# Reading an interface: a minibinder against cytochrome c oxidase subunit 6

The starting design is a helical minibinder of 67 residues: QSPEEVWKEMVKASKKLEKAAKDGDEAAKEEIVAGLSPAGKLSLKLAPMPAAPNGNSFDYPAALASQ

Its target is fungal mitochondrial cytochrome c oxidase subunit 6: MVVFASRNVSTYDPHSAARRAYSAQTEESYEDFNRRYTAAFESVDDLFELQRNLNNCFAYDMTPSVETVTAALHACRRVDDFATAVRVFEAVKEKTNAQQYGEYMAALKPVKEELSIPTKEELGL

Backbone model:
Amino acid sequence: MVVFASRNVSTYDPHSAARRAYSAQTEESYEDFNRRYTAAFESVDDLFELQRNLNNCFAYDMTPSVETVTAALHACRRVDDFATAVRVFEAVKEKTNAQQYGEYMAALKPVKEELSIPTKEELGL
Amino acid sequence: QSPEEVWKEMVKASKKLEKAAKDGDEAAKEEIVAGLSPAGKLSLKLAPMPAAPNGNSFDYPAALASQ
Repeated sequence: MVVFASRNVSTYDPHSAARRAYSAQTEESYEDFNRRYTAAFESVDDLFELQRNLNNCFAYDMTPSVETVTAALHACRRVDDFATAVRVFEAVKEKTNAQQYGEYMAALKPVKEELSIPTKEELGL
Repeated sequence: QSPEEVWKEMVKASKKLEKAAKDGDEAAKEEIVAGLSPAGKLSLKLAPMPAAPNGNSFDYPAALASQ
């Protein structure tokens, strides 16, 4: 049993990689969560794995950082799935309130312009 | 039609759709959609979001996880 594993860090517990949430005490730090998913998105080369990673990532209570979302958008461009790219913005919107969404979209503007990905609203849908 | 060709088609169409929406030009919107390839039309059929929604706080860069 990987009870709250505080054994090798100075005053607290490291986290575990188990994201399915049935581990009794393992919580991944926000930094480690984002590092792991950024790396995952940087490595996917097909739509199935991209969508699998998106589903897993956005199932957490944590909202992915701008860096993680940026990597996901680049992955959408690499597999050339436009619909999925638009849906990434919808997923961020779903996990944020209006103020937070505005802050996310402002920070994501460079990659959105680079990749020419619109929001659902911009498509008039 | 390759996935890359569909992506480029959709980028081009999205710029036209944004202009049509800004202009309130529903006829232009309908014409643009009608002119898309079958794959392009399918790309506009946005499926439900892939996330399990939760009332999460906005988190950057690291120090704070939320529930």

All structures and binding outcomes here come from computation, not measurement.

The binder's first helix lies along the target, with W7 against target C76, F82 and I117, and L17 against target L123. From helix 2, K29 hydrogen-bonds to the backbone of target G124. L46 in helix 3 meets target A83 and V86, and the following loop reaches target N55 and A91. Each candidate mutates the template, meaning the best binder so far.

## 1. V11R + S14M + A47D

With V11R + S14M + A47D, predicted binding is much weaker. In the template, V11 and S14 of helix 1 rest on target F82 and P118 respectively, while A47 grazes target R87. The candidate cannot be placed reliably. Crowding under helix 1 is plausible, but no single mutation can be blamed.

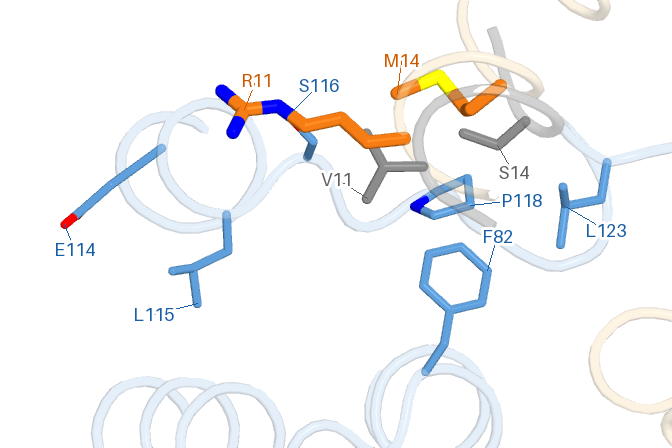
S14M + V11R near target F82, S116 and P118, with old side chains gray, new ones orange and target residues blue. These views use one predicted model apiece and draw its polar contacts as dashes; the text counts only contacts that most of the models share.

## 2. W7D

W7D is expected to be a much weaker binder. The tryptophan spans target C76, R77, D80, D81, F82, A85 and I117, and no dependable pose emerges without it. Aspartate probably sacrifices that broad packing while bringing negative charge toward the target's aspartates.

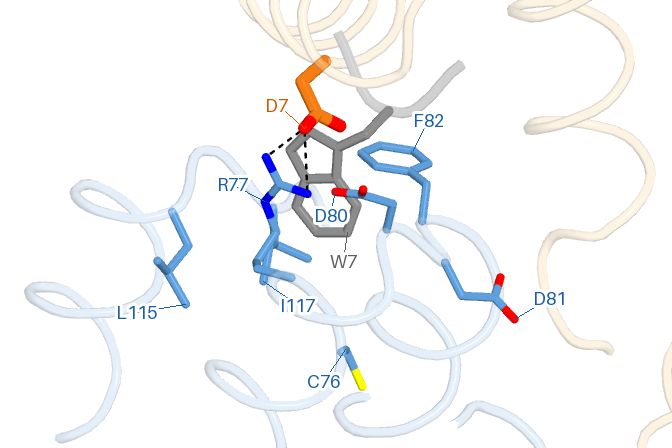
W7D among target C76, D80, D81, F82 and I117.

## 3. V11A + A51P

Predicted affinity is higher for V11A + A51P. Alanine only brushes target F82 and S116, where valine packed, and the new loop proline rests on target E90. The binder shifts, bringing L44 onto target L123 and A47 onto target A83 and V86. This reseating of helix 3 may explain the gain. Both mutations enter the template.

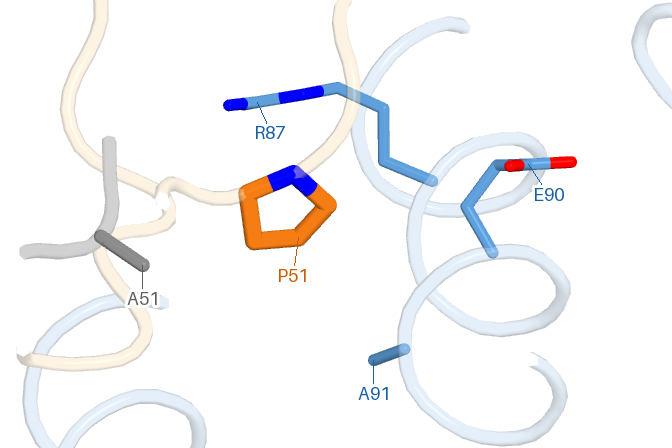
A51P near target R87, E90 and A91, with the old binder overlaid on the new pose.

## 4. S14Y + E18Y + F58T

S14Y + E18Y + F58T has much lower predicted affinity. Binder F58, in the loop, ordinarily nestles among target L54, F58, V88 and A91, a space threonine is unlikely to fill. The tyrosines may also crowd target P118 and E122. Without a trustworthy pose, these explanations remain open.

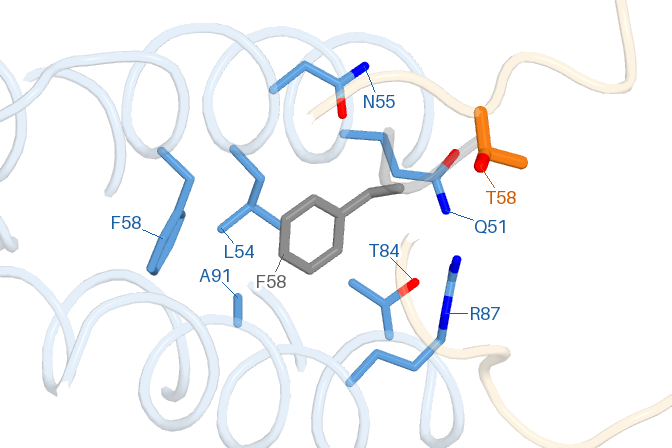
F58T overlaid on the earlier pose, beside target L54, F58 and A91.

## 5. K29M + A47R + S57N

For K29M + A47R + S57N, predicted binding is far weaker. Methionine cannot replace lysine's hydrogen bond to target G124, and N57 loses the backbone bond to target R87. Binder R47 gains a backbone bond to that arginine, but the pose shifts and binder M49 loses its own. The exchange appears unfavorable overall.

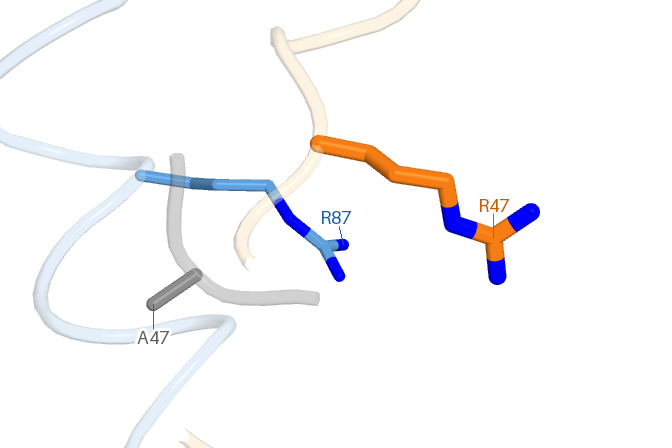
A47R beside target R87, with the old binder overlaid on the new pose.

## 6. E4R

E4R makes predicted affinity much lower. Near the start of helix 1, arginine replaces a like-charge pairing with target D80 by a salt bridge, but also approaches the positive target R77. The binder shifts, losing the K29 bond to target G124 and some helix 3 packing. Those distant losses may outweigh the local gain.

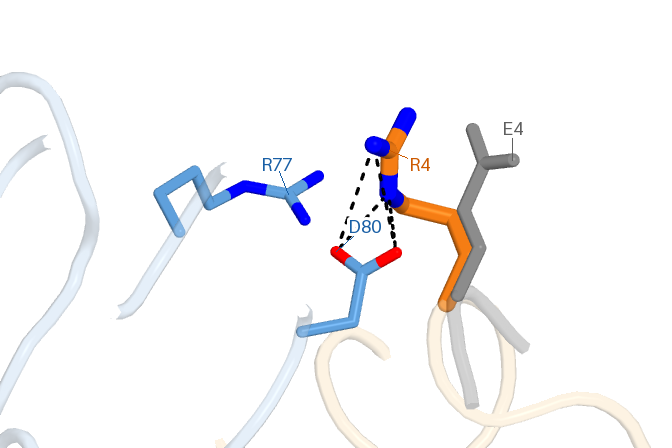
E4R beside target R77 and D80.

## 7. K29R + F58M

K29R + F58M is expected to be a far weaker binder. R29 preserves the bond to target G124. M58 still meets target L54 and V88, but the backbone bonds from this position to target Q51, N55 and R87 disappear. The contacts point toward the loop mutation, although this pair cannot establish that.

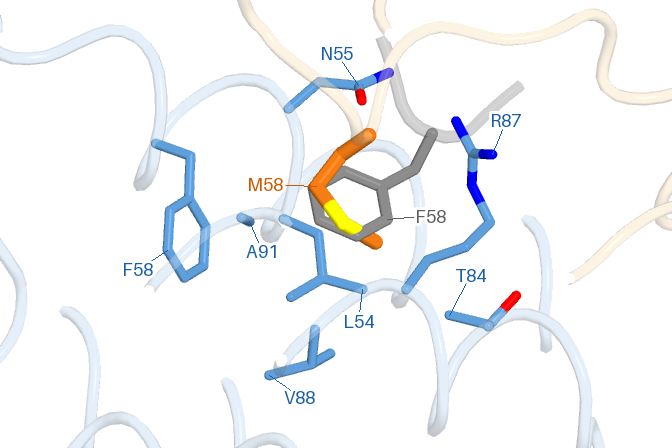
F58M among target L54, N55, R87 and V88.

## 8. F58M

F58M alone also gives much weaker predicted binding, so the drop does not require K29R. Methionine reaches the same hydrophobic patch but again lacks the backbone bonds, and binder Y60 lets go of target D81. Phenylalanine's rigid ring may hold the loop in register in a way a flexible chain cannot.

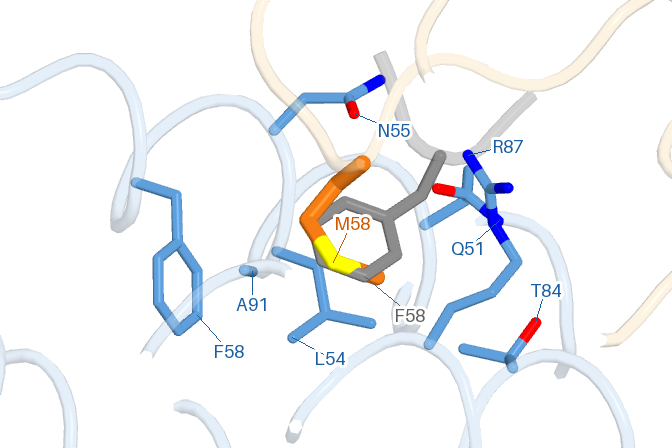
F58M near target Q51, L54, N55 and F58.

## 9. S57R

S57R is expected to be a stronger binder. This loop position keeps its backbone bond to target R87, adds one to target N55, and now lies against target A91 and E94. Binder L46 gains a backbone bond to target R87 as binder F58 loses one. Arginine's length probably covers surface beyond serine's reach, and its charge suits the nearby glutamate. S57R joins the template.

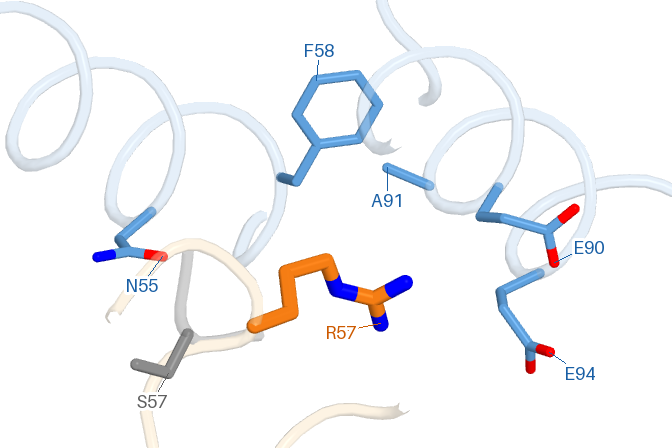
S57R beside target N55, A91 and E94.

## 10. K8Y + K29L + F58I

Predicted affinity is far lower with K8Y + K29L + F58I, and no reliable pose results. K8 only skimmed target R77, but the other positions were well engaged. Leucine's side chain cannot hydrogen-bond to target G124, and branched isoleucine may fit the phenylalanine site poorly.

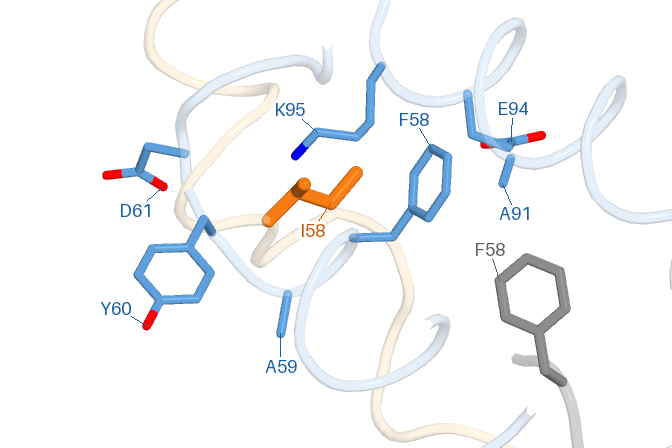
F58I overlaid on the earlier pose, near target F58, A91 and K95.

## 11. A21K

A21K leads to much weaker predicted binding. This helix 1 alanine has no persistent target contact, and lysine merely grazes target E122. The pose shifts, and binder Y60 loses its bond to the backbone of target T84. These modest contact changes do not explain so large a drop.

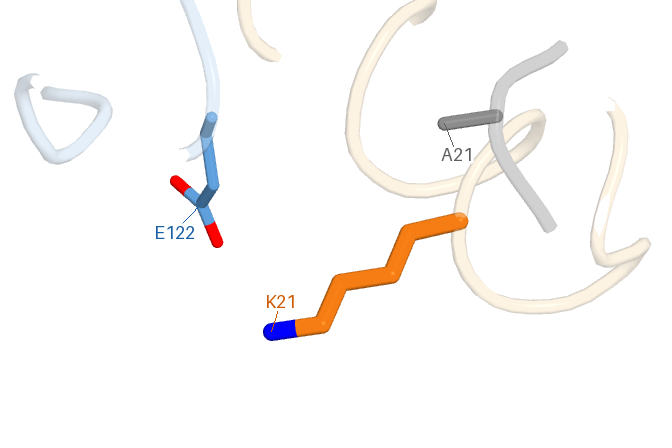
A21K near target E122.

## 12. A11V

Restoring valine with A11V makes predicted affinity lower. Valine presses on target S116, the binder shifts, and L46 replaces binder A47 against target A83 and V86. This partly reverses the rearrangement in candidate 3, suggesting that a small residue at position 11 lets helix 3 settle more favorably.

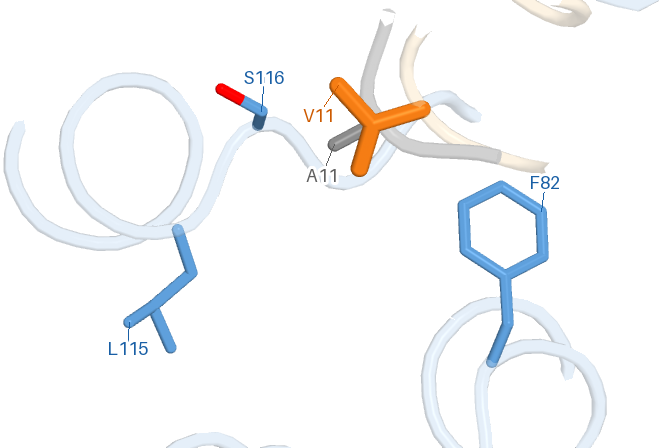
A11V beside target F82, L115 and S116.

## 13. F58H

With F58H, the candidate is expected to be a much weaker binder. Histidine leaves the hydrophobic patch and only brushes target K95, while binder N56 and R57 lose contacts with target N55. A ring alone seems insufficient when it is smaller and more polar.

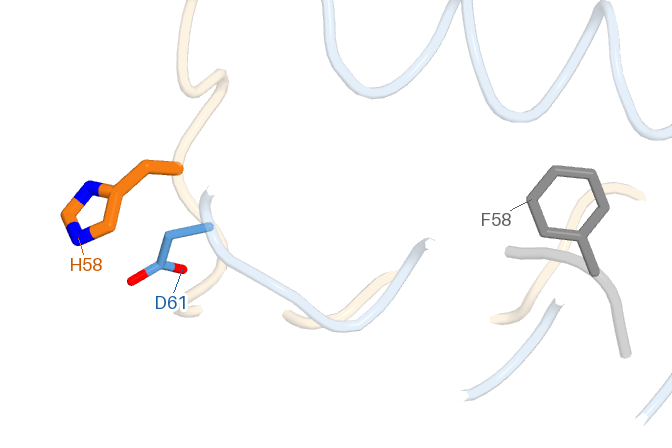
F58H near target D61, with the old binder overlaid on the new pose.

## 14. A11L + F58W

Predicted binding is far weaker for A11L + F58W. Leucine leans on target S116, while tryptophan lies outside the phenylalanine site, just reaching target D61. In the shifted pose, binder W7 loses target C76. Either replacement may be too bulky, but their effects are not separated.

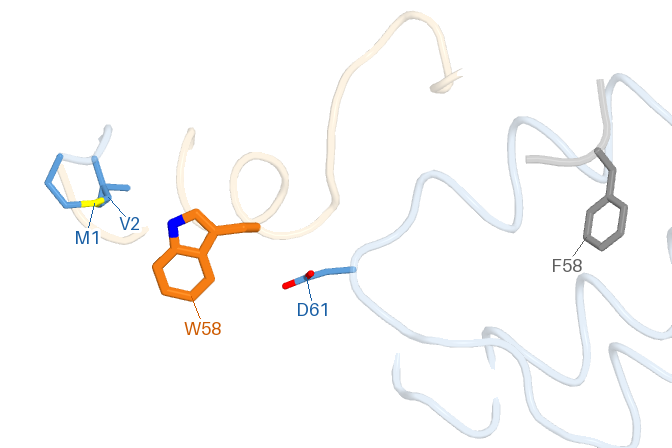
F58W near target M1, V2 and D61, with the old binder overlaid on the new pose.

## 15. E4R + A11V + A63L

E4R + A11V + A63L has lower predicted affinity. R4 forms a salt bridge with target D80, V11 meets target S116, and L63 in helix 4 finds target L47. However, binder Y60 loses its bonds to target D81 and T84. The added contacts apparently fail to compensate.

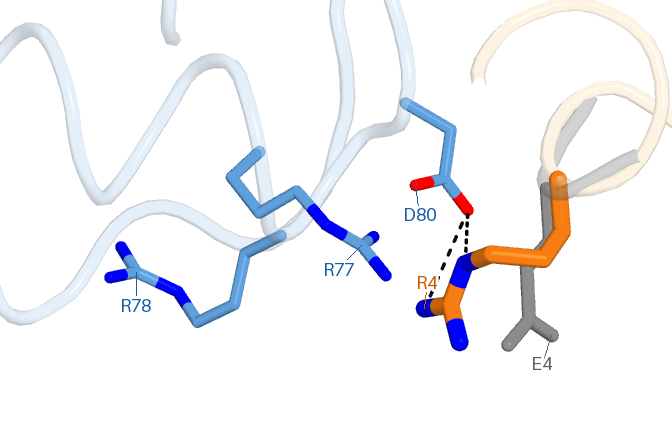
E4R beside target R77, R78 and D80.

## 16. R57P

R57P is expected to be a weaker binder. Proline retains contact with target R87 and A91 but gives up target E94, and binder positions 57 to 59 lose their hydrogen bonds to target N55. With its constrained backbone and missing amide hydrogen, proline probably disrupts this network.

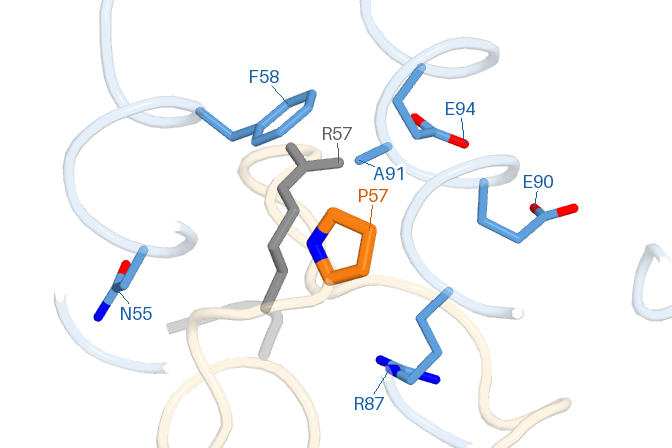
R57P near target N55, R87, A91 and E94.

## 17. E18R + L46F + A47R

For E18R + L46F + A47R, predicted affinity is much lower, and the binder's placement is uncertain. Arginine at 18 could in principle complement target E122. In helix 3, however, larger residues may disturb both the L46 backbone bond to target R87 and the fit of A47 against target A83 and V86.

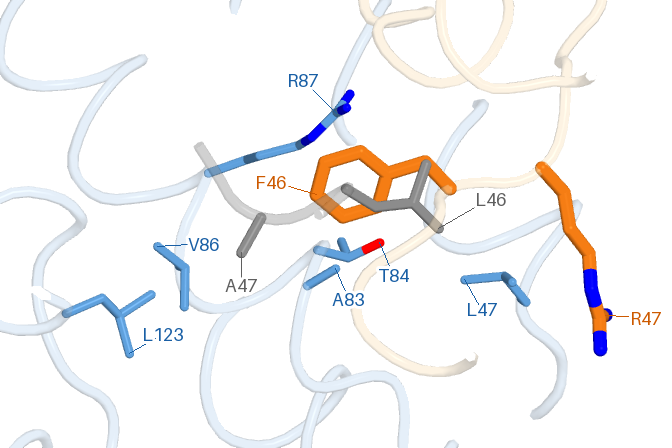
L46F + A47R overlaid on the earlier pose, near target A83, V86 and R87.

## 18. L44P + P48A + R57I

L44P + P48A + R57I gives far weaker predicted binding. Binder positions 44 and 48 disengage from the patch formed by target K120, L123 and L125, and I57 lacks arginine's contacts with target N55 and E94. Proline at 44 may also distort helix 3, contributing to the shifted pose.

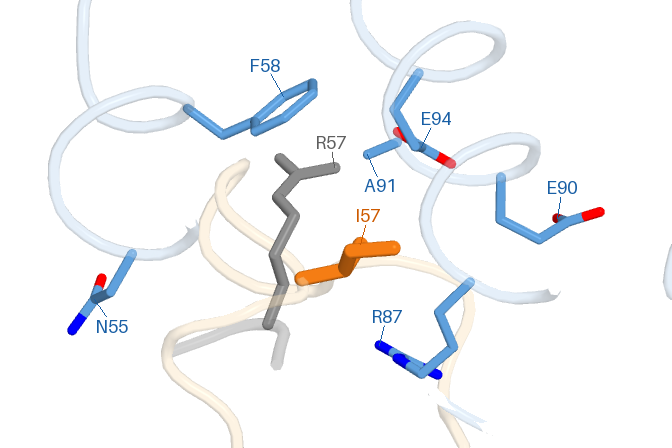
R57I beside target R87, E90 and A91.

## 19. E4R + E18K + P48V

Predicted binding is stronger with E4R + E18K + P48V. K18 turns a like-charge pairing with target E122 into a salt bridge, despite nearby target K112. V48 gives up proline's contact with target L125 but adds a backbone bond to target K120. R4 touches target D80 without a salt bridge. Since E4R alone fared poorly on an earlier template, the other mutations are likelier contributors, though neither is isolated. All three are kept.

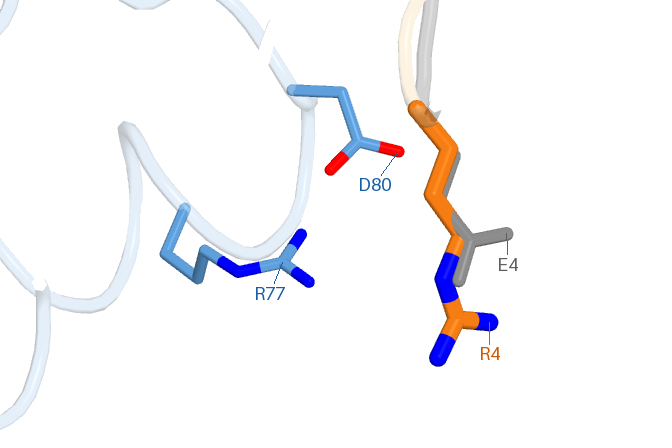
E4R next to target R77 and D80.

## The final design and what the target wants

Candidate 19 is the best design overall: QSPREVWKEMAKASKKLKKAAKDGDEAAKEEIVAGLSPAGKLSLKLAVMPPAPNGNRFDYPAALASQ

It carries E4R + V11A + E18K + P48V + A51P + S57R, and its predicted affinity is much higher than the starting design's. In its confidently modelled interface, binder R57 also forms a salt bridge with target E94.

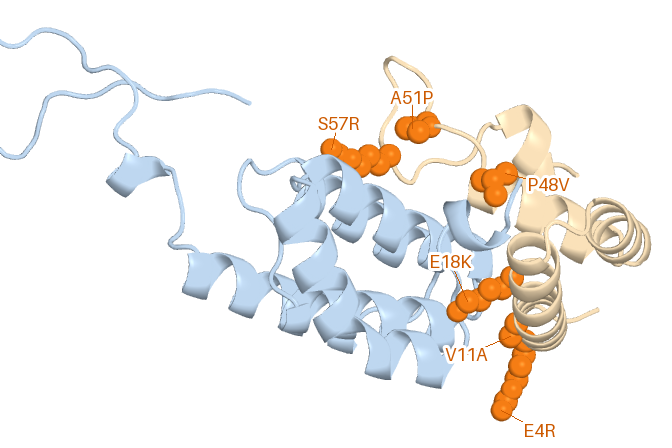
The final complex, with the target pale blue, the binder pale orange and side chains that differ from the start as orange spheres.

The predictions favor two aromatic anchors on the binder: tryptophan at 7, against target C76, F82 and I117, and phenylalanine at 58, among target L54, F58 and V88. Every candidate replacing either has much weaker predicted binding. Beside the phenylalanine, they favor arginine at 57 and a loop backbone able to hydrogen-bond to target Q51, N55 and R87.

Elsewhere on the binder, the predictions prefer a small alanine at 11 and alanine over lysine at 21. With less certainty, because the evidence comes from combined mutations, they favor leucine at 44, alanine at 47, valine at 48, proline at 51, and lysines at 18 and 29 facing target E122 and G124 respectively. They disfavor bulk at 11, proline at 57, and probably charged residues at 47. A new salt bridge or packing contact is not enough in these models if it pulls the rest of the binder out of place.